User: A tyrosine sits in a loop near the end of this target, a cupin type-2 domain-containing protein. What does a minibinder need to fit the surface around it?

Target sequence: MTIIDFNSLASNKLQAWKSSVVGRVGAANIKVLRMDGQPYAEETHDYNEALLVIDGKLLLRVEGRKIIVESGQMYLALAGTPHSVLPGSYGSLVIIDV

Starting binder: MNLAPLEATEEEAEYMQLMYRYFERNNPELAQAMANGDVRVMRELLRSFRRHPEHWMEVLRENLEEEARDRRAAGGGGGDDDDARR

The two are predicted to dock like this:
Amino acid sequence: MTIIDFNSLASNKLQAWKSSVVGRVGAANIKVLRMDGQPYAEETHDYNEALLVIDGKLLLRVEGRKIIVESGQMYLALAGTPHSVLPGSYGSLVIIDV
Amino acid sequence: MNLAPLEATEEEAEYMQLMYRYFERNNPELAQAMANGDVRVMRELLRSFRRHPEHWMEVLRENLEEEARDRRAAGGGGGDDDDARR
């Protein structure tokens, strides 16, 4: 598949907040998931994770601070940085990680 | 918002209103979808609440309380927000 429609892929996912790998560039995975407004528990990874909002809005709490990632913006969560998803994150999210 | 197509209980309708209040401040586009009666969006939110009602309650109330505390600290407790909704 040479054209990837993230909004179509995200909207068709049966489970929100469950990513699927849709492509790779070098070592990086390109993943898509659907955000459904649900809050999500704090996570910390040992790798960098790019959170790119294709449609809608991602609301994060990162080390006690609220961060809003609008459509067309990306937040780069550095390795070792705890983050959680606040209620109201809705839309299509692309994750780029390893 | 019209919750009749979703068969929500009175308790669930109250929580959907609380979600709406929170979203008005934190994701206005989502709040607008609820106000417009977008059944797809409202059904998804209600389904999510039904799976984990206590978690939703905890997180949502904590965030609304934090917002209320922040408004009091910043504004000297004037209550503008409450007055605006009379």
């Amino acid at each position: 598949m040479t054209i990837i429609d993230f909004n179509s892929l995200a909207s068709n996912k049966l489970q929100a907040w469950k990513s699927s790998v849709v492509g790779r560039v070098g070592a990086a995975n390109i993943k898509v998931l659907r955000m459904d407004g649900q809050p999500y528990a704090e996570e910390t990874h040992d790798y960098n994770e790019a959170l790119l909002v294709i449609d809608g809005k991602l609301l994060l709490r990162v080390e006690g601070r609220k961060i809003i990632v609008e459509s067309g913006q990306m937040y780069l969560a550095l390795a070792g940085t705890p983050h959680s998803v606040l209620p109201g994150s809705y839309g299509s999210l692309v994750i780029i990680d390893v | 918002m019209n919750l009749a197509p979703l068969e929500a209980t009175e308790e669930e309708a109250e929580y959907m209103q609380l979600m709406y209040r929170y979203f008005e401040r934190n994701n206005p586009e989502l709040a607008q979808a609820m106000a417009n009666g977008d059944v797809r969006v409202m059904r998804e939110l209600l389904r999510s609440f039904r799976r984990h009602p206590e978690h939703w309650m905890e997180v949502l109330r904590e965030n609304l309380e934090e917002e209320a505390r922040d408004r009091r600290a910043a504004g000297g407790g004037g209550g503008d927000d409450d007055d605006a909704r009379r």

Model: We can follow the mutations, comparing each variant with the current lead, the best design up to that point. All structures and outcomes here are computed, from predictions assessed at the interface, rather than measured.

User: What happens to the starting binder with E44Q, L45F and E67W?

Model: This variant underperforms the start in silico. Helix 3 loses a negative charge and gains an aromatic ring, while helix 4 trades a glutamate for tryptophan. Neither design has a reliable placement on the target, so contacts cannot explain the difference.

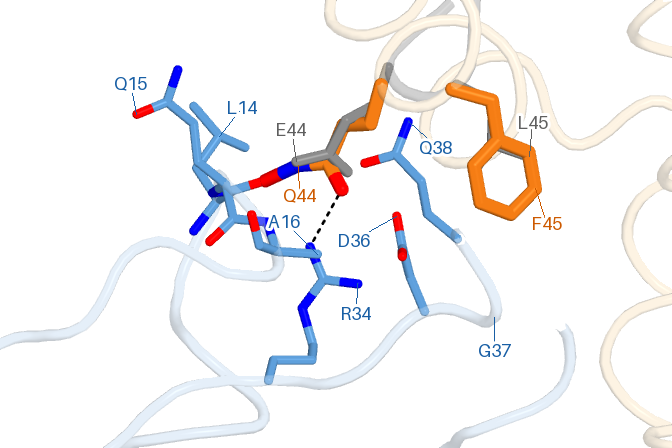
Binder mutations E44Q and L45F, with old side chains in gray, new ones in orange, and target residues including R34, D36 and Q38 in blue. The close-ups each come from a single predicted structure, whose polar contacts are dashed; only those that persist from model to model count as bonds in the text.

User: How about F23Y, H55W and V59K?

Model: Together they underperform in silico. They add a hydroxyl to helix 1 and put a larger ring and a positive charge on helix 4, but the binder's position remains uncertain.

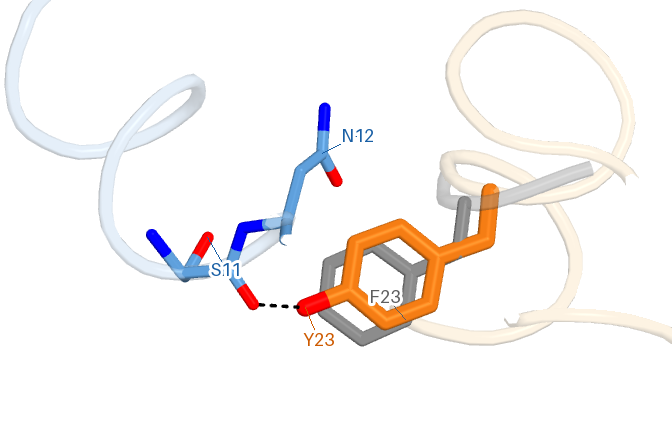
Binder mutation F23Y with target S11 and N12.

User: And S48N, W56F and E67K?

Model: The variant underperforms the start in silico. A serine in helix 3 grows into an amide, and helix 4 gets a smaller ring and a charge reversal. No dependable docking emerges.

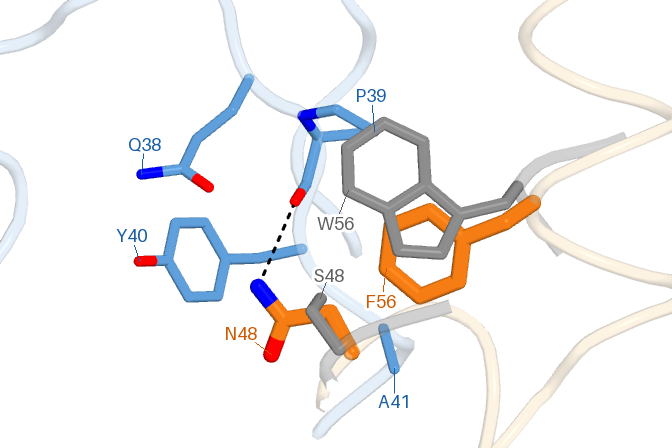
Binder mutations W56F and S48N with target Q38, P39, Y40 and A41.

User: What does V59W do alone?

Model: It underperforms in silico. Swapping this compact helix 4 valine for tryptophan offers more nonpolar surface, yet the binder still finds no clear resting place.

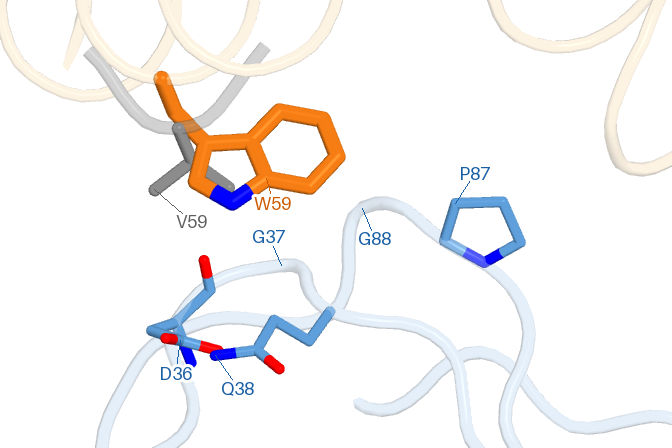
Binder mutation V59W with target D36, G37, Q38, P87 and G88.

User: What about E29Q, L30Y and R40S?

Model: In silico, that set underperforms the start. Helices 2 and 3 each lose a charge, and a helix 2 leucine becomes aromatic. The complex is too uncertain to show why this fares worse.

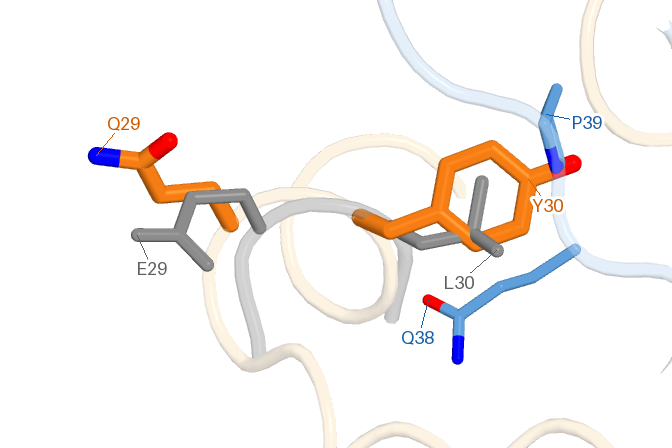
Binder mutations L30Y and E29Q with target Q38 and P39.

User: Suppose the mutations are E29F, L45K and E67H.

Model: The result underperforms in silico. Helix 2 gains a hydrophobic ring, helix 3 exchanges a leucine for a charged lysine, and helix 4 loses an acid. There are no trustworthy contacts to compare.

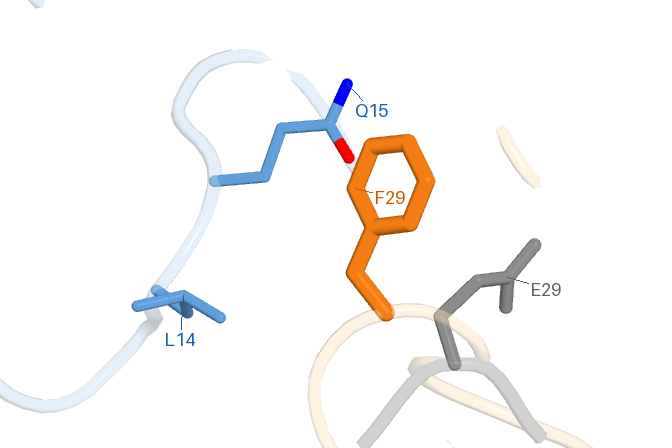
Binder mutation E29F with target L14 and Q15.

User: How do L30T, R40L and E67Q fare?

Model: They underperform the start in silico. The helix 2 leucine becomes smaller and more polar, while helices 3 and 4 each shed a charge. How the binder meets the target stays unresolved.

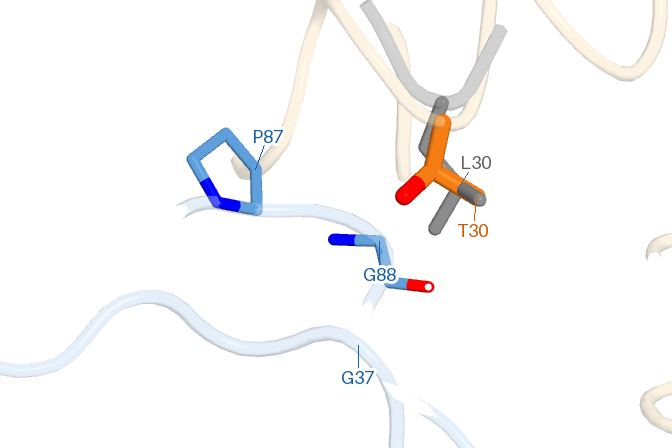
Binder mutation L30T with target G37, P87 and G88.

User: And N26R, S48A and E66R?

Model: This combination underperforms in silico. Arginines in helices 1 and 4 shift the binder's charge in the positive direction, and helix 3 loses a hydroxyl, without producing a well-defined complex.

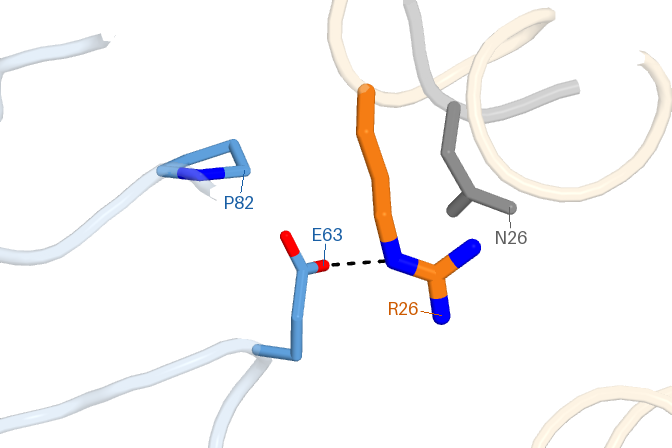
Binder mutation N26R with target E63 and P82.

User: What comes of P28D, R40L and S48G?

Model: Against the start, the variant underperforms in silico. Besides removing an arginine, it replaces a proline in helix 2 and puts glycine in helix 3. Those last two changes can loosen a backbone, but with no credible docking the cause stays open.

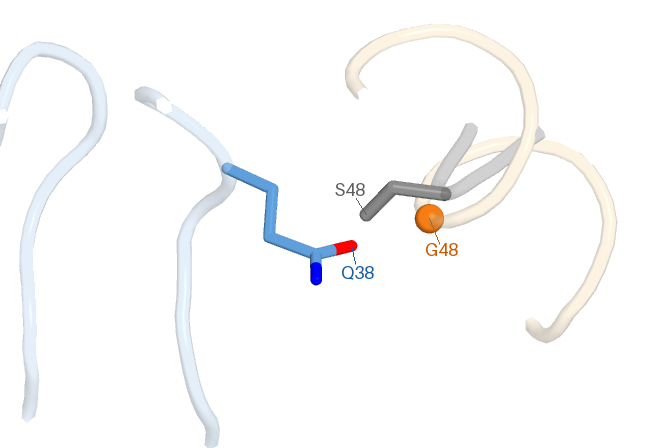
Binder mutation S48G with target Q38.

User: What about Y22H, L30F and R51A?

Model: These underperform in silico, leaving the start as the current lead. Helix 1 gets a smaller ring, helix 2 gains one, and helix 3 loses a positive charge. The binder's placement is again uncertain.

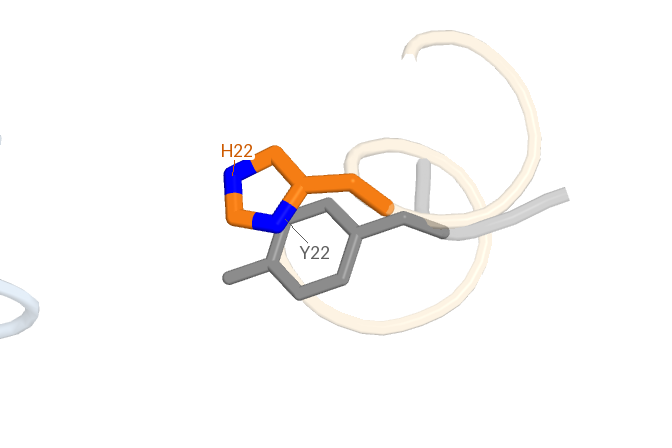
Binder mutation Y22H, with no target residue close enough to draw.

User: How do V41I, R51N and N63D fare?

Model: This variant outperforms the start in silico and becomes the current lead, carrying all three mutations forward. Where the start has no reliable contacts, this binder takes up a defined position. Its I41, in helix 3, rests against the target's loop tyrosine, Y90. Binder N51, also in helix 3, only grazes target Q38, and binder D63 in helix 4 just reaches target K66.

Isoleucine's extra carbon may improve the fit against the tyrosine ring, and an acid may be welcome near a lysine. Since the mutations arrive together, none can take the credit alone.

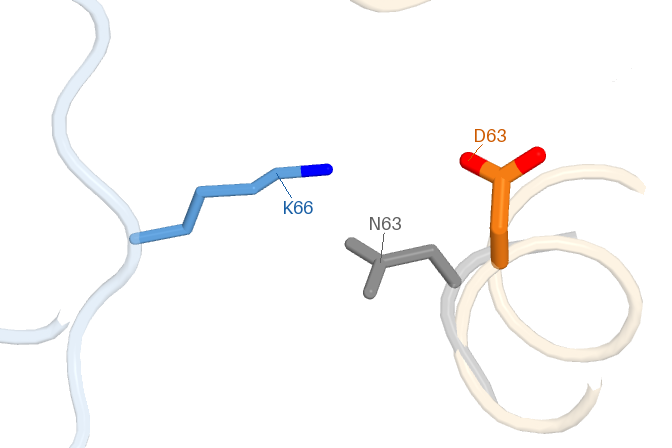
Binder mutation N63D with target K66.

User: What does L60F do to that design?

Model: It underperforms the current lead in silico. Binder L60, in helix 4, makes no consistent contact with the target, yet with phenylalanine there the docking becomes uncertain. The ring might disturb packing within the binder, though the target contacts offer no explanation.

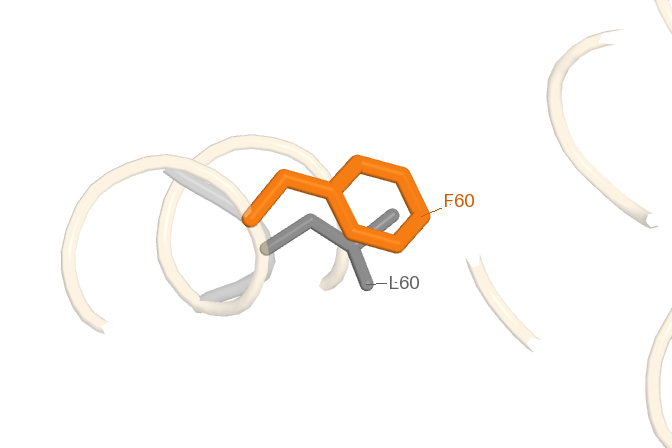
Binder mutation L60F, with no target residue near enough to show.

User: And Y22W?

Model: It underperforms in silico by a wide margin. In the current lead, Y22 in helix 1 lies against target L59 and hydrogen-bonds to the backbone of target P87. With tryptophan, the binder loses its defined position. Tyrosine combines a ring for packing with a hydroxyl at its tip, and the bulkier tryptophan, whose donor points elsewhere, probably cannot reproduce that geometry.

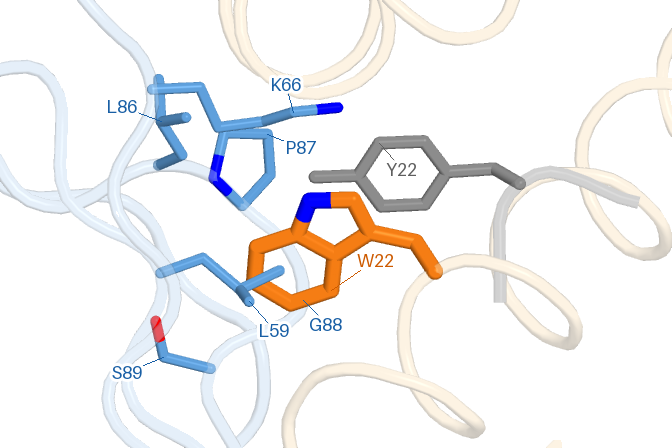
Binder mutation Y22W with target residues including L59, L86, P87 and G88.

User: What about its neighbour, with F23L?

Model: This mutation strongly outperforms the current lead in silico and is carried forward. Binder F23 in helix 1 presses against target G88, whereas leucine only brushes it. Binder Y22 also stops packing against target L59, as does binder H55 against target P87.

The gain belongs to this single mutation, although those lost contacts do not explain it. One possibility is that a rigid ring crowds the target's backbone at this glycine, and a smaller side chain lets the binder settle more comfortably.

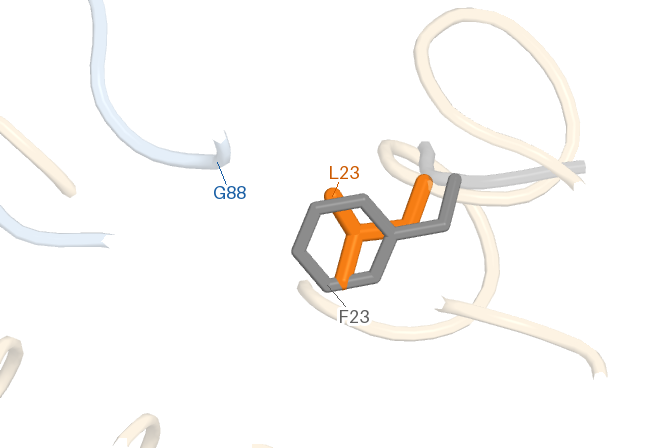
Binder mutation F23L with target G88.

User: From there, what happens with A13E, Q17R and L64A?

Model: The variant markedly underperforms the current lead in silico. None of these binder positions holds a lasting contact with the target before or after, but the interface shifts elsewhere. Binder W56 gains packing against target G37 and P39. Meanwhile, binder P28 no longer packs against target K57, nor binder E44 against target Y90, and binder H52 loses its hydrogen bond to target Q38.

The mutations may alter how the helices sit together, with the new contacts failing to make up for the old. Which one is responsible is unclear.

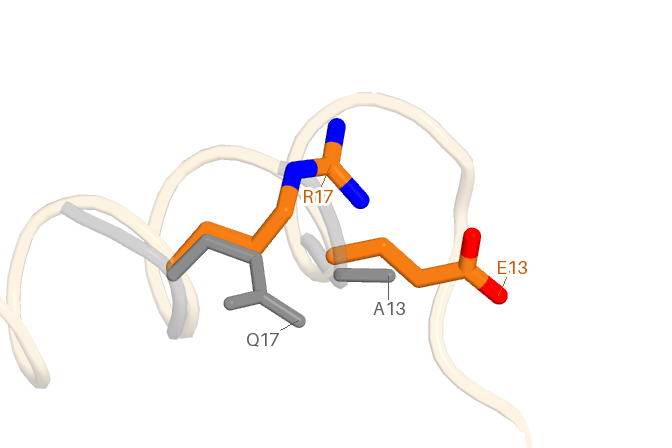
Binder mutations A13E and Q17R, with no target residue close enough to draw.

User: How about L23K, E44R and W56Y?

Model: In silico, they underperform the current lead by a long way, and the binder no longer docks reliably. In the lead, E44 in helix 3 forms a salt bridge with target R34 and both hydrogen-bonds to and packs against target Y90, despite lying near the negative target D36. Binder W56 in helix 4 covers target P87 and G88, and binder L23 lightly touches that glycine.

Arginine might suit target D36, but would be expected to repel target R34. Tyrosine offers less surface than tryptophan, and lysine brings a charge beside an uncharged stretch of loop. Any of these could contribute.

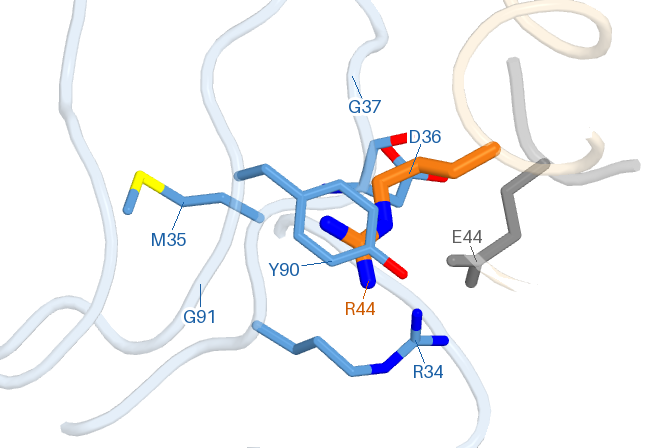
Binder mutation E44R with target residues including R34, D36 and Y90.

User: And N26F, E29V and R40H?

Model: That set underperforms heavily in silico, leaving no dependable placement. In the current lead, N26 in helix 1 hydrogen-bonds to target K66, and binder E29 in helix 2 forms a salt bridge with target K57. Binder R40 in helix 3 has no steady partner on the target. Phenylalanine and valine cannot supply the oxygen atoms that those lysines pair with, a plausible cause, although the three mutations are not separated.

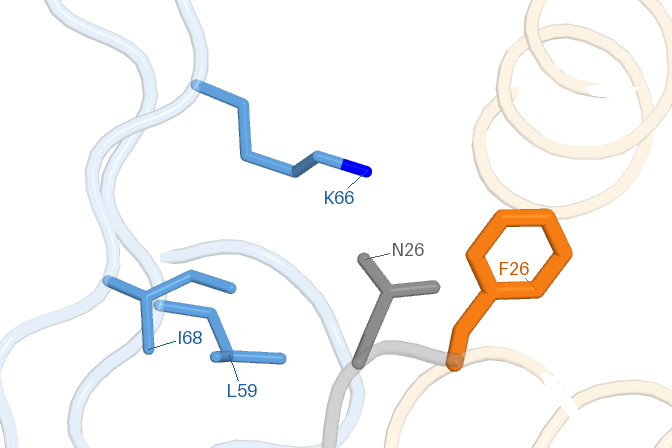
Binder mutation N26F with target L59, K66 and I68.

User: What do Q32R, H55A and G79A do?

Model: This variant outperforms the current lead in silico, and all three mutations are kept. Binder A55 in helix 4 still sits against target P39, as the histidine does. Binder positions 32, in helix 2, and 79, in a loop, have no persistent target contact in either design. Elsewhere, binder S48 gains a hydrogen bond to the backbone of target G37. The small, helix-friendly alanine at binder position 55 may allow a closer approach to that loop, but its effect is not isolated.

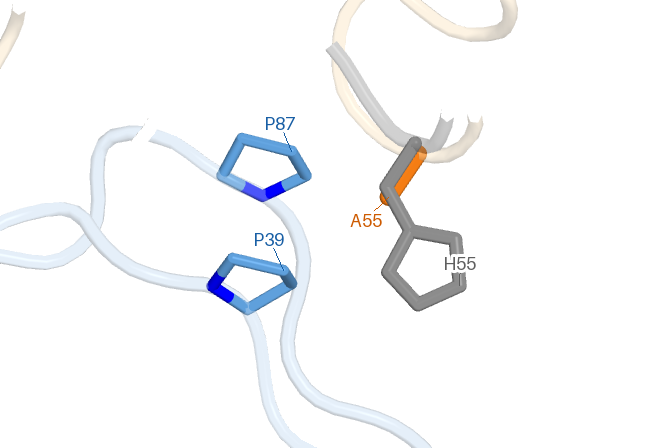
Binder mutation H55A with target P39 and P87.

User: Which design is best overall?

Model: The one just described, which far outperforms the start in silico and has a confidently predicted interface. It carries F23L, Q32R, V41I, R51N, H55A, N63D and G79A.

Final binder: MNLAPLEATEEEAEYMQLMYRYLERNNPELARAMANGDVRIMRELLRSFRNHPEAWMEVLREDLEEEARDRRAAGGGGADDDDARR

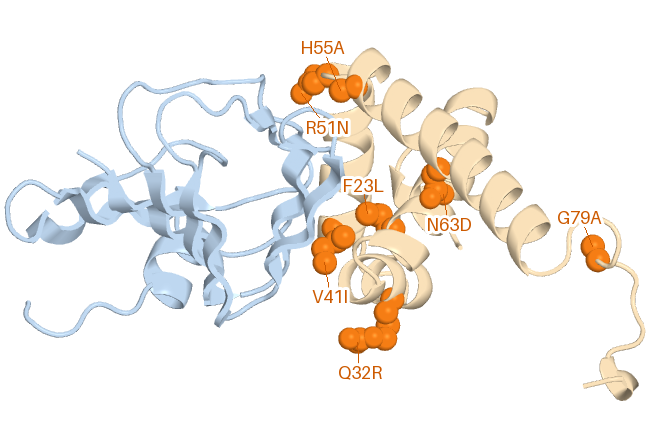
The whole final complex, with the target in pale blue, the binder in pale orange, and side chains that differ from the start as orange spheres.

User: So what does this target want from a binder?

Model: The predictions favor surrounding target Y90 with both nonpolar and polar groups. In the final design, binder L30 and I41 pack against it, and binder R40 and E44 hydrogen-bond to it, with that glutamate also pairing with target R34.

Along the target's P87 and G88, they favor hydrophobic cover from binder W56 and V59, with binder Y22 and N27 hydrogen-bonding to the target's backbone. The target loop from G37 to P39 takes hydrogen bonds from binder S48 and H52, and packing from H52 and the small A55. The target's positive strand residues call for acids or amides: binder E62 meets target R61, and binder N26 and E66 meet target K66. Binder N27 and P28 rest against target K57. Most of these roles are read from the modelled complex rather than from single mutations.

The clearest single-mutation lessons are to keep tyrosine over tryptophan at binder position 22, and leucine over phenylalanine at positions 23 and 60. Combined mutations argue more tentatively against reversing the charge of binder E44 or making the partners of the target's lysines hydrophobic. The predictions favor a close fit over added bulk, and care even at positions that make no steady contact with the target.